Engineer: How does a nanobody grip a surface where acidic side chains sit among exposed hydrophobic ones? That is the problem at this site on a flavin reductase family protein from Actinomycetes, where a helix lies beside a strand.

The target sequence is MPQKLDELAARFCDAMAAVCTPVAVVTAMDGERPHGTTVSAFASLSMSPPSVLVSLDRGSDLLALALESGRFGMNVLGSGQSKLAAQFARKGPDKFQDVPWRVDAGLPRIADVPHWIAADVMETLEVADHTVLFGRVMDIASETIPPLTYHGRVFGTHAAIAPMHTTAGGTHR

The starting nanobody is DVQLQASGGGSVQAGGSLRLSCVASQNLSSRVAMGWYRQVPGSQRERVALIYGSSAFYAGSVEGRFTISRDNAKNSIYLQMNNLKPEDSAVYYCRAMPGRDYWGQGTQVTVSS

The two are predicted to dock like this:
């Protein structure tokens, strides 16, 4: 009984590490300096209007910038970008060192990501030790690149279990 | 419309303290981020501190010396500035974010050596 919360927290940590998640870098500008942080706690929210959510630690510098500007970029990473994921997961300055990026709609856009999403903050919610940003999608750019996943504390990618029938275009059931 | 009124600036010797206040003309939701910025002539305004809910953020140059706080009952934020240095001399502005981007009149802080 007294130790059940600690045991539950450990089991929760292990379970969440086993859940396969996408990997993204959320970005914002501090004046002309780009900032970003790696997240797996993001999802689509709605199609009406198109919107996403992302969960950030309450002490995240990226959170401060997004609250200040009312905007953030979401850079959904591709299978070849595990080093970027690790780089943006660390604390400190110069996360963008040797990272190809450009300003897009006033936000840092990382080169060669499968999905770029520019969002305006529409709502925020502080819960526990995190703040959820709800973003209205203002623009999307996509490339056909396999996704980066994180599963069992290992980076990977998607492998289909239902083969496509046609060349290039494929057939889905 | 929301109006912001900043006050509490003044002159102080290095090592001294000041407390800035910023009062909003209306009750602002705790979901509205508020902050303090400062500007010296010829430079852009820089963020000094930001408060949102239980989160507080500080510029590296003031961390450990300045404390931002918020009193929602008084529609106010404060900046407690301790161990002031000459480089802290600036006009200080308060701001409410995001959505309505509103700046108050500044309050001058002058720190002499």
């Amino acid at each position: 009984m007294p130790q059940k919360l600690d045991e539950l927290a450990a089991r929760f940590c292990d379970a969440m590490a086993a859940v396969c998640t996408p990997v993204a870098v959320v970005t914002a500008m501090d004046g002309e300096r780009p900032h970003g942080t790696t997240v797996s706690a993001f999802a689509s929210l709605s199609m009406s209007p198109p919107s996403v959510l992302v969960s950030l630690d309450r002490g995240s510098d990226l959170l401060a910038l997004a609250l200040e500007s009312g905007r953030f970029g979401m850079n959904v990473l591709g299978s070849g970008q595990s080093k970027l994921a690790a780089q943006f997961a660390r604390k400190g300055p110069d996360k963008f060192q040797d990272v190809p990026w450009r300003v897009d709609a006033g936000l840092p856009r990382i080169a060669d990501v499968p999905h770029w999403i520019a969002a305006d903050v529409m709502e925020t919610l502080e819960v526990a030790d995190h703040t959820v940003l709800f973003g209205r999608v203002m623009d999307i750019a996509s490339e056909t690149i396999p996704p980066l996943t994180y599963h069992g504390r290992v980076f990977g990618t998607h492998a289909a279990i239902a083969p496509m029938h046609t060349t290039a275009g494929g057939t889905h059931r | 419309d929301v109006q912001l009124q900043a006050s509490g600036g003044g002159s102080v010797q290095a090592g001294g303290s000041l407390r800035l206040s910023c009062v909003a003309s209306q009750n602002l939701s705790s979901r509205v981020a508020m902050g303090w910025y400062r500007q010296v002539p010829g430079s852009q305004r820089e963020r000094v501190a930001l408060i949102y809910g239980s989160s507080a953020f500080y510029a590296g140059s003031v961390e450990g010396r300045f404390t931002i706080s918020r009193d929602n009952a008084k529609n106010s934020i404060y900046l407690q500035m301790n161990n002031l240095k000459p480089e802290d001399s600036a006009v200080y502005y308060c701001r409410a974010m995001p959505g309505r981007d509103y700046w108050g009149q500044g309050t001058q802080v002058t720190v002499s050596s």

Analyst: It has to cover the greasy patches while giving polar groups partners to replace water. All structures here are modeled, and the effects on binding are estimates that no experiment has tested.

With each chain numbered sequentially, the binder's Y37, R47, L50, R95 and M97 surround E68 on the target helix, while CDR2 reaches the target strand around T124. Each candidate is compared with the reference, the best design so far. Changed residues are always the binder's, and the partners they touch are the target's.

Engineer: The first candidate combines Y52R and G53A in CDR2. What happens?

Analyst: Y52 lies against L67, T124 and T131 and hydrogen-bonds to T124, while G53 grazes E126. The predicted effect is positive, and this becomes the reference. The pose shifts, with R52 resting on L67 and bonding to its backbone, and A53 brushing T124. Binder A33 gains contact with E68, and binder R47 and L50 with A64, though R47 loses its salt bridge to D30. A better seat on the helix may explain the gain, but this candidate cannot separate the two changes.

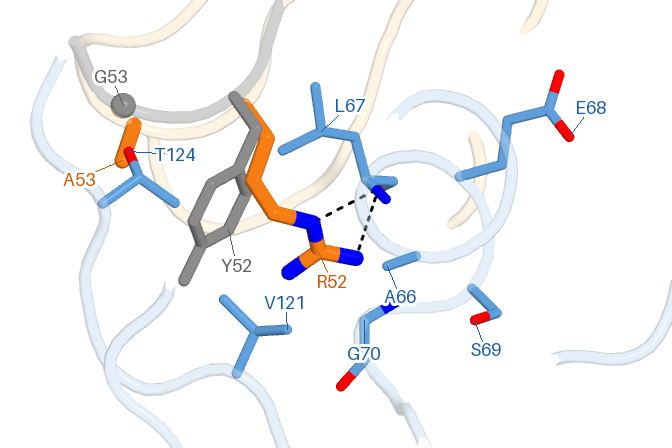
Y52R and G53A near target L67 and T124, with the old binder laid onto the new pose, old side chains gray, new ones orange and target residues blue. In every panel, a dashed line is a polar contact in that particular model; the description keeps to bonds found in a majority of the models.

Engineer: What about S54T, also in CDR2?

Analyst: S54 hydrogen-bonds to the backbone of T124. The predicted effect is neutral, so the reference stays. T54 gives up that bond and only skims E126, suggesting that the bond contributes little.

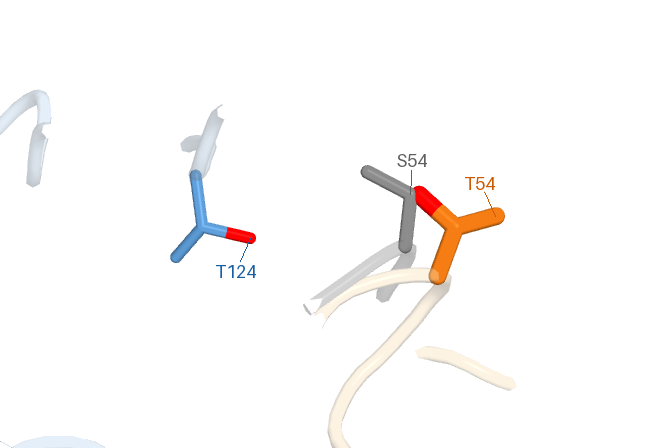
S54T beside target T124.

Engineer: And R31L in CDR1 with S55R in CDR2?

Analyst: R31 bonds to the M122 backbone and forms a salt bridge with E123. S55 bonds to T124 and nestles against it and E126. The pair has a strongly negative predicted effect, and no reliable pose emerges. Losing the charge pair or crowding the strand could each be responsible.

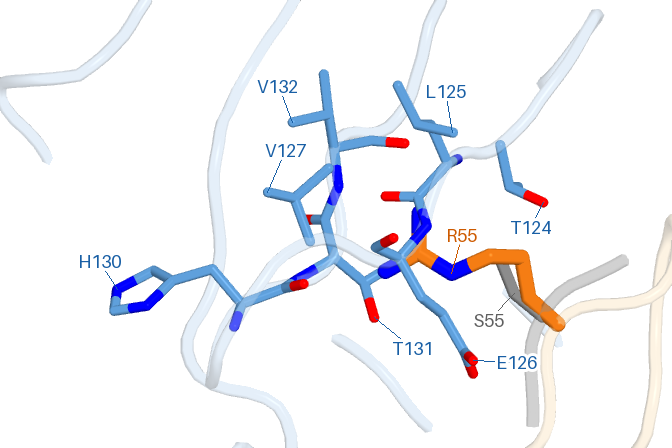
S55R near target T124 and E126, with the variant laid onto the earlier pose.

Engineer: How does S55D fare alone?

Analyst: It replaces the same serine against T124 and E126, and the predicted effect is strongly negative. The binder cannot be placed with confidence. Aspartate plausibly brings both extra bulk and a repelling charge close to E126.

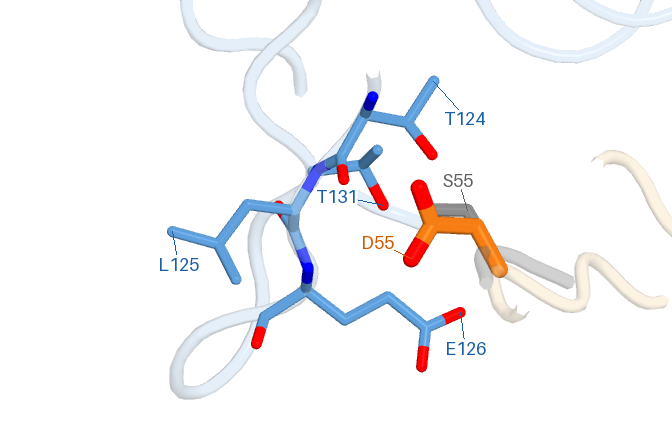
S55D near target T124 and E126, overlaid on the earlier pose.

Engineer: Suppose S54R comes with F57L?

Analyst: S54 has its bond to the T124 backbone, and F57 in CDR2 covers G59 and A64, where a loop meets the helix. Together their predicted effect is sharply negative. Yet R54 pairs with E123, L57 touches L63, A64 and L67, and binder L50 reaches L67. These contacts do not explain the loss, though the flat aromatic ring may matter.

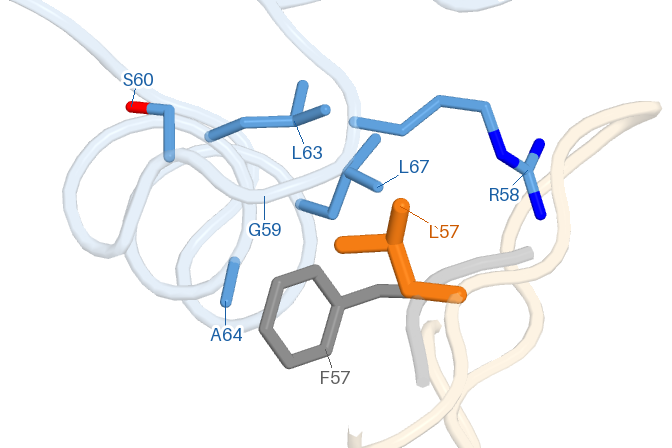
F57L among target G59, L63, A64 and L67.

Engineer: What does R52W do?

Analyst: R52 leans on L67 and bonds to its backbone. The predicted effect is heavily negative, with no dependable pose. A rigid indole probably cannot reproduce the reach and hydrogen bonding of arginine at the helix end.

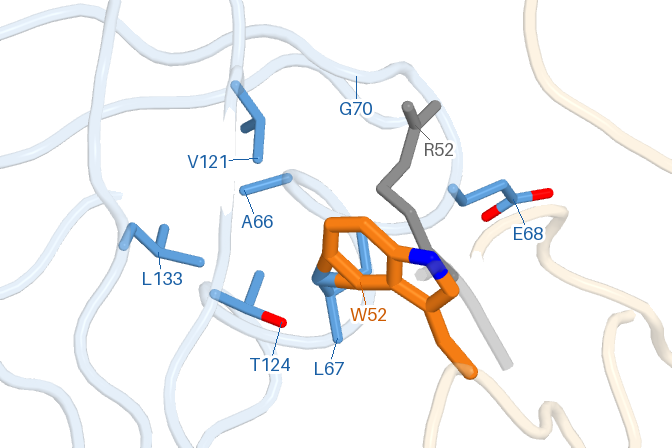
R52W near target L67, E68 and G70.

Engineer: And A33R, in CDR1?

Analyst: A33 sits against E68. Here the predicted effect is strongly negative, and the binding arrangement is uncertain. Arginine could pair with glutamate in principle, but binder R47 and R95 already serve E68, and there may be no room for another long side chain.

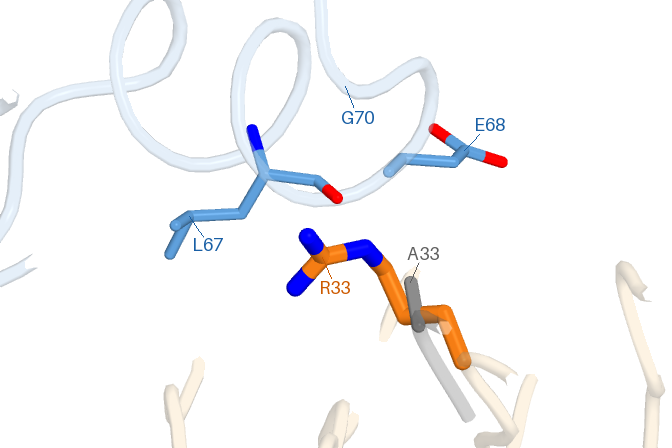
A33R beside target L67, E68 and G70.

Engineer: What comes of L50I, at the start of CDR2?

Analyst: L50 contacts A64 and E68. The change has a positive predicted effect and joins the reference. I50 touches L67 and E68, so branching nearer the backbone seems to fit this turn of the helix better while staying hydrophobic.

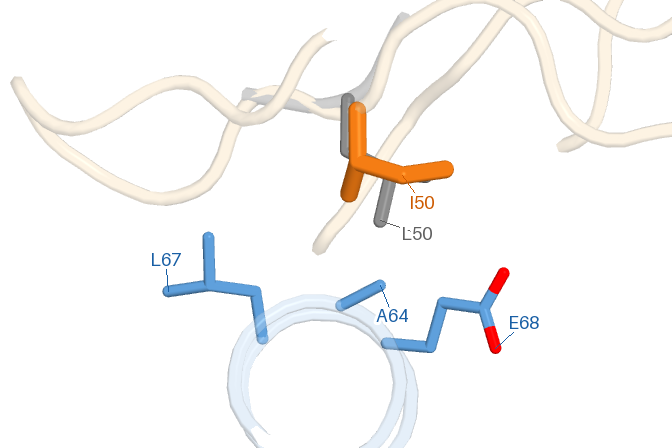
L50I against target A64, L67 and E68.

Engineer: What if S55A removes that serine's hydroxyl?

Analyst: S55 still bonds to T124 and lies against it and E126. The predicted effect is essentially nil, and the reference keeps serine. A55 touches L67, T124 and E126, while binder S54 gains a hydrogen bond to T124. The hydroxyl looks dispensable, perhaps because its neighbor compensates.

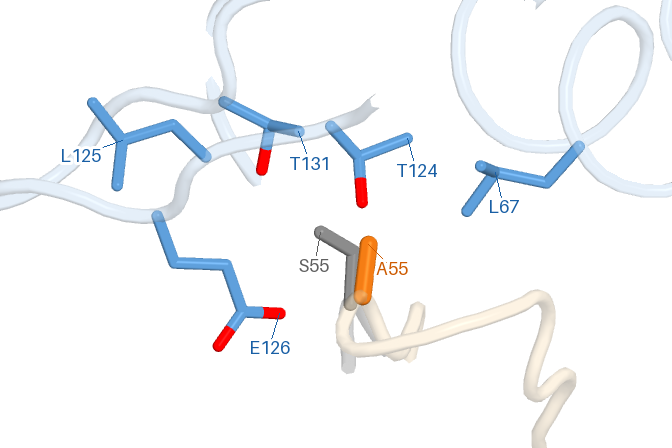
S55A near target L67, T124 and E126.

Engineer: How about I50L together with F57I?

Analyst: I50 rests on L67 and E68, and F57 on G59 and A64. A large negative effect is predicted. L50 keeps both partners, but I57 retains only A64, and binder R47 loses its contact with A64. The return to leucine undoes an earlier gain, and uncovering G59 may add to the cost.

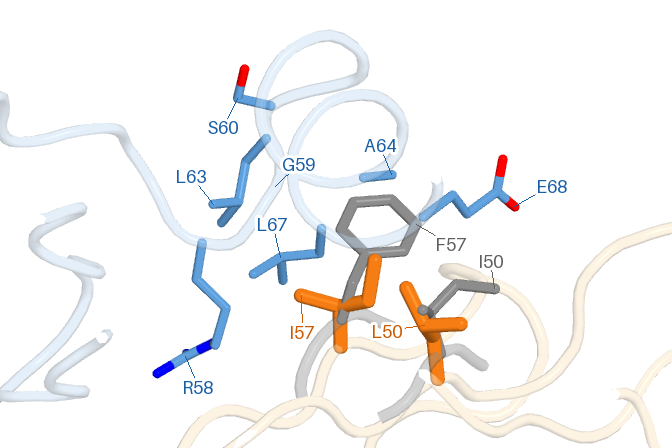
F57I and I50L near target G59, A64, L67 and E68.

Engineer: R52Y restores the starting tyrosine. What follows?

Analyst: In this reference, R52 contacts L67 and bonds to the backbones of L67 and E68. The predicted effect is strongly negative. The pose shifts and Y52 recovers its original contacts, but the binder loses A33 against E68, R47 against A64 and the bond from S55 to T124. This isolates arginine's value, which probably comes from donating hydrogen bonds to free carbonyls at the helix end.

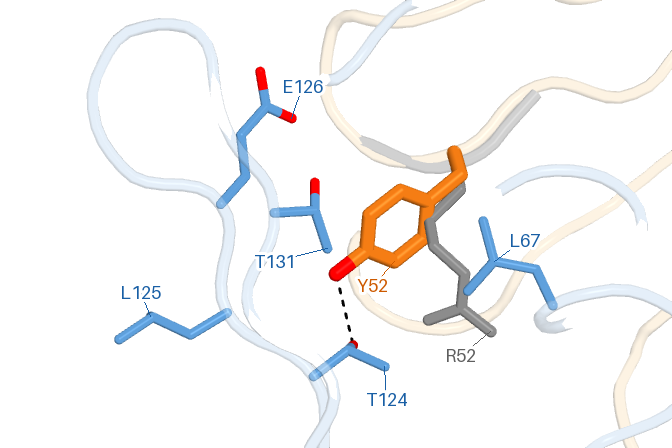
R52Y near target L67, T124 and T131, with the old binder laid onto the new pose.

Engineer: What about I50R with S55R?

Analyst: I50 covers L67 and E68, while S55 meets T124 and E126. For this pair the predicted effect is deeply negative, and no trustworthy pose results. Despite the nearby glutamates, either arginine may be too large for its place.

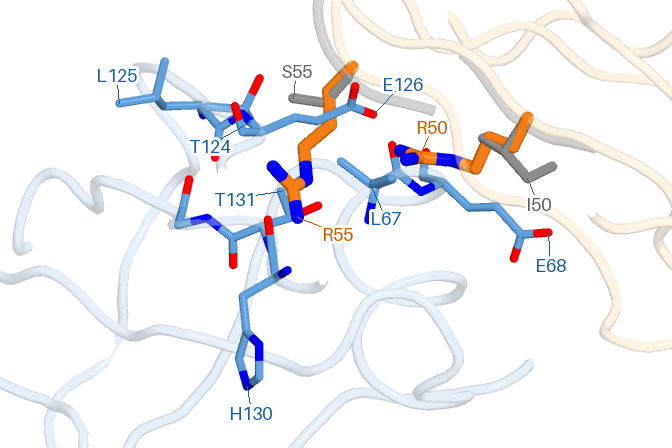
I50R and S55R near target E68 and E126, overlaid on the earlier pose.

Engineer: And R52V with S55H?

Analyst: R52 holds the backbone of L67 and E68, and S55 bonds to T124. The predicted effect is again strongly negative. The binder adopts a different pose, with V52 on A64 and L67, and H55 against R58 and G59, bonding to D61 and the G59 backbone. These contacts apparently cannot replace the former hold on helix and strand.

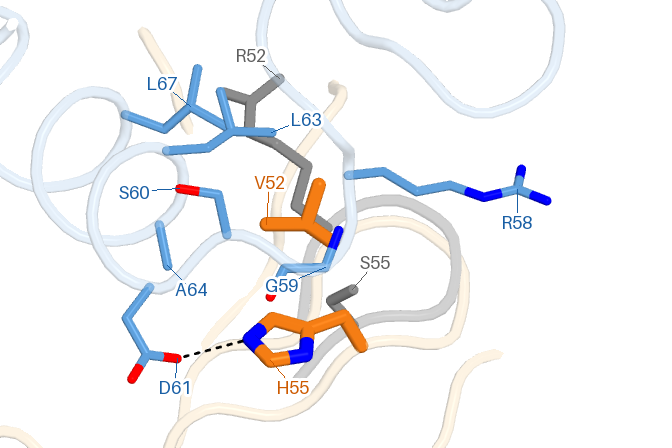
R52V and S55H near target G59, D61, A64 and L67, with the old binder laid onto the new pose.

Engineer: Where does S55L lead?

Analyst: It removes serine's bond to T124, next to E126. The predicted effect is negative. L55 touches L67, E123 and T124, and the binder gains a salt bridge from R47 to D61 and a contact from F57 to L63. However, binder A56 loses its backbone hydrogen bond to E126, suggesting that the added bulk displaces CDR2 along the strand.

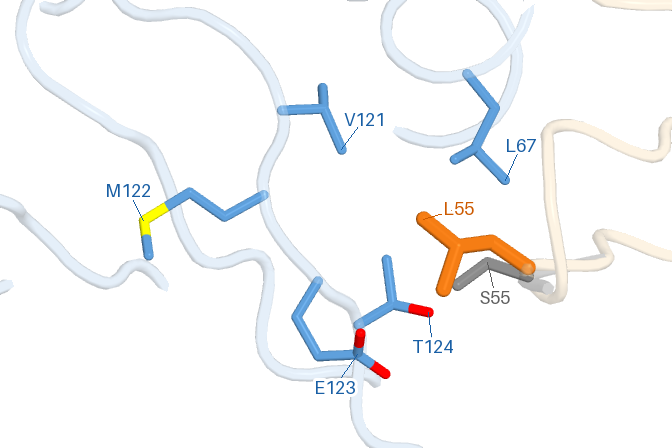
S55L near target L67, E123 and T124, with the old binder laid onto the new pose.

Engineer: What does A53L bring?

Analyst: A53 only brushes T124. The predicted effect is positive, so the reference takes on leucine. L53 lies against E123, and binder R52 gains contact with G70. The longer side chain probably fills unused space along the glutamate's nonpolar stem.

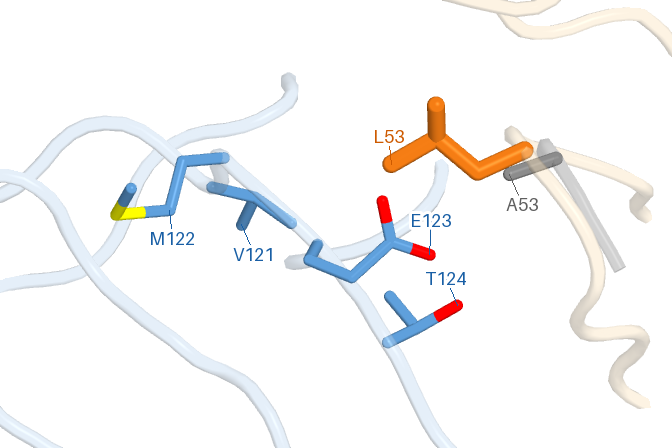
A53L beside target E123 and T124.

Engineer: How does S55N compare?

Analyst: S55 again bonds to T124 and contacts E126. The change carries a strongly negative predicted effect. N55 touches only T124, and the backbone bond from binder A56 to E126 disappears. Since alanine is tolerated while aspartate, leucine and asparagine are not, small size seems to matter more than polarity.

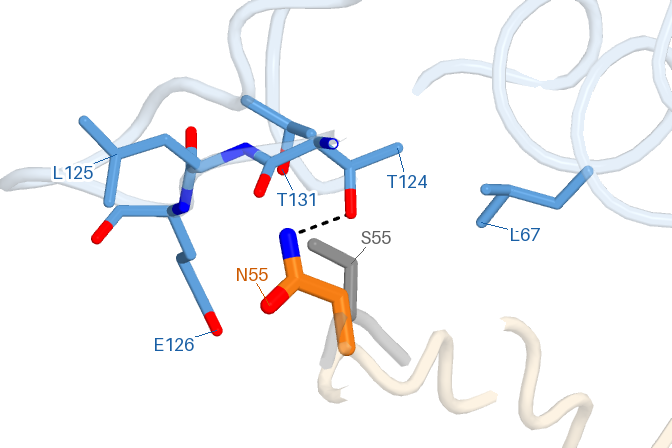
S55N near target L67, T124 and E126.

Engineer: And R31G with R52G?

Analyst: R31 bonds to the M122 backbone. R52 bonds to those of L67 and E68 and rests on L67 and G70. The predicted effect is severely negative, leaving no credible pose. Glycine removes both side chains and may loosen the loops, though the share of R31G is unknown.

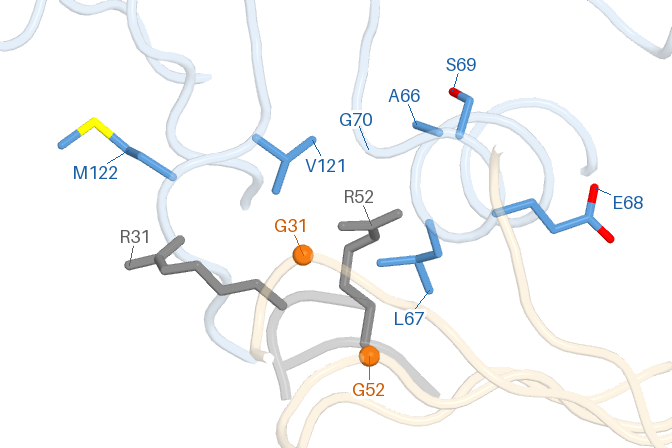
R52G and R31G near target L67, E68 and M122, overlaid on the earlier pose.

Engineer: Which design comes out best overall?

Analyst: The one carrying L50I, Y52R and G53L, the last by way of alanine. Its predicted binding is far better than the starting nanobody's, and its interface is modeled with confidence.

Its sequence is DVQLQASGGGSVQAGGSLRLSCVASQNLSSRVAMGWYRQVPGSQRERVAIIRLSSAFYAGSVEGRFTISRDNAKNSIYLQMNNLKPEDSAVYYCRAMPGRDYWGQGTQVTVSS

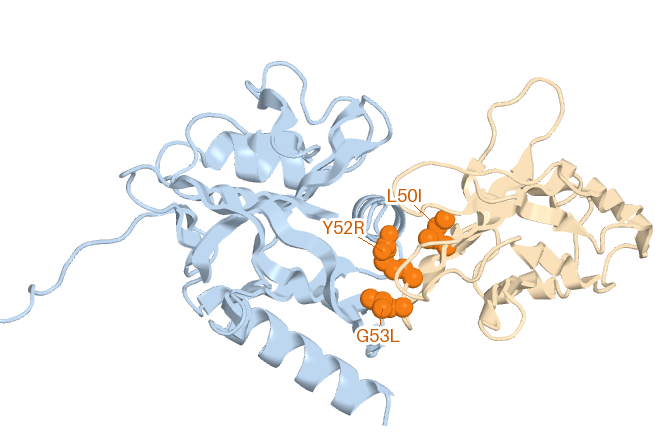
The final complex, with the target pale blue, the binder pale orange and side chains that differ from the start as orange spheres.

Engineer: So what does this target want from a binder?

Analyst: The predictions favor enclosing target E68 with salt bridges from binder R47 and R95, a hydrogen bond from Y37, and packing from A33, I50 and M97. At binder position 52 they favor arginine, which reaches the backbone at the helix end. Isoleucine suits position 50 and leucine position 53. Position 55 does best with serine or alanine, which appear to let binder A56 bond to the target strand. Binder F57 and R31 seem worth keeping, although they are changed only in pairs.

The predictions disfavor aromatic rings at 52, larger side chains at 55 and arginine at 33. Even on this acidic surface, added positive charge appears to help only where the side chain fits.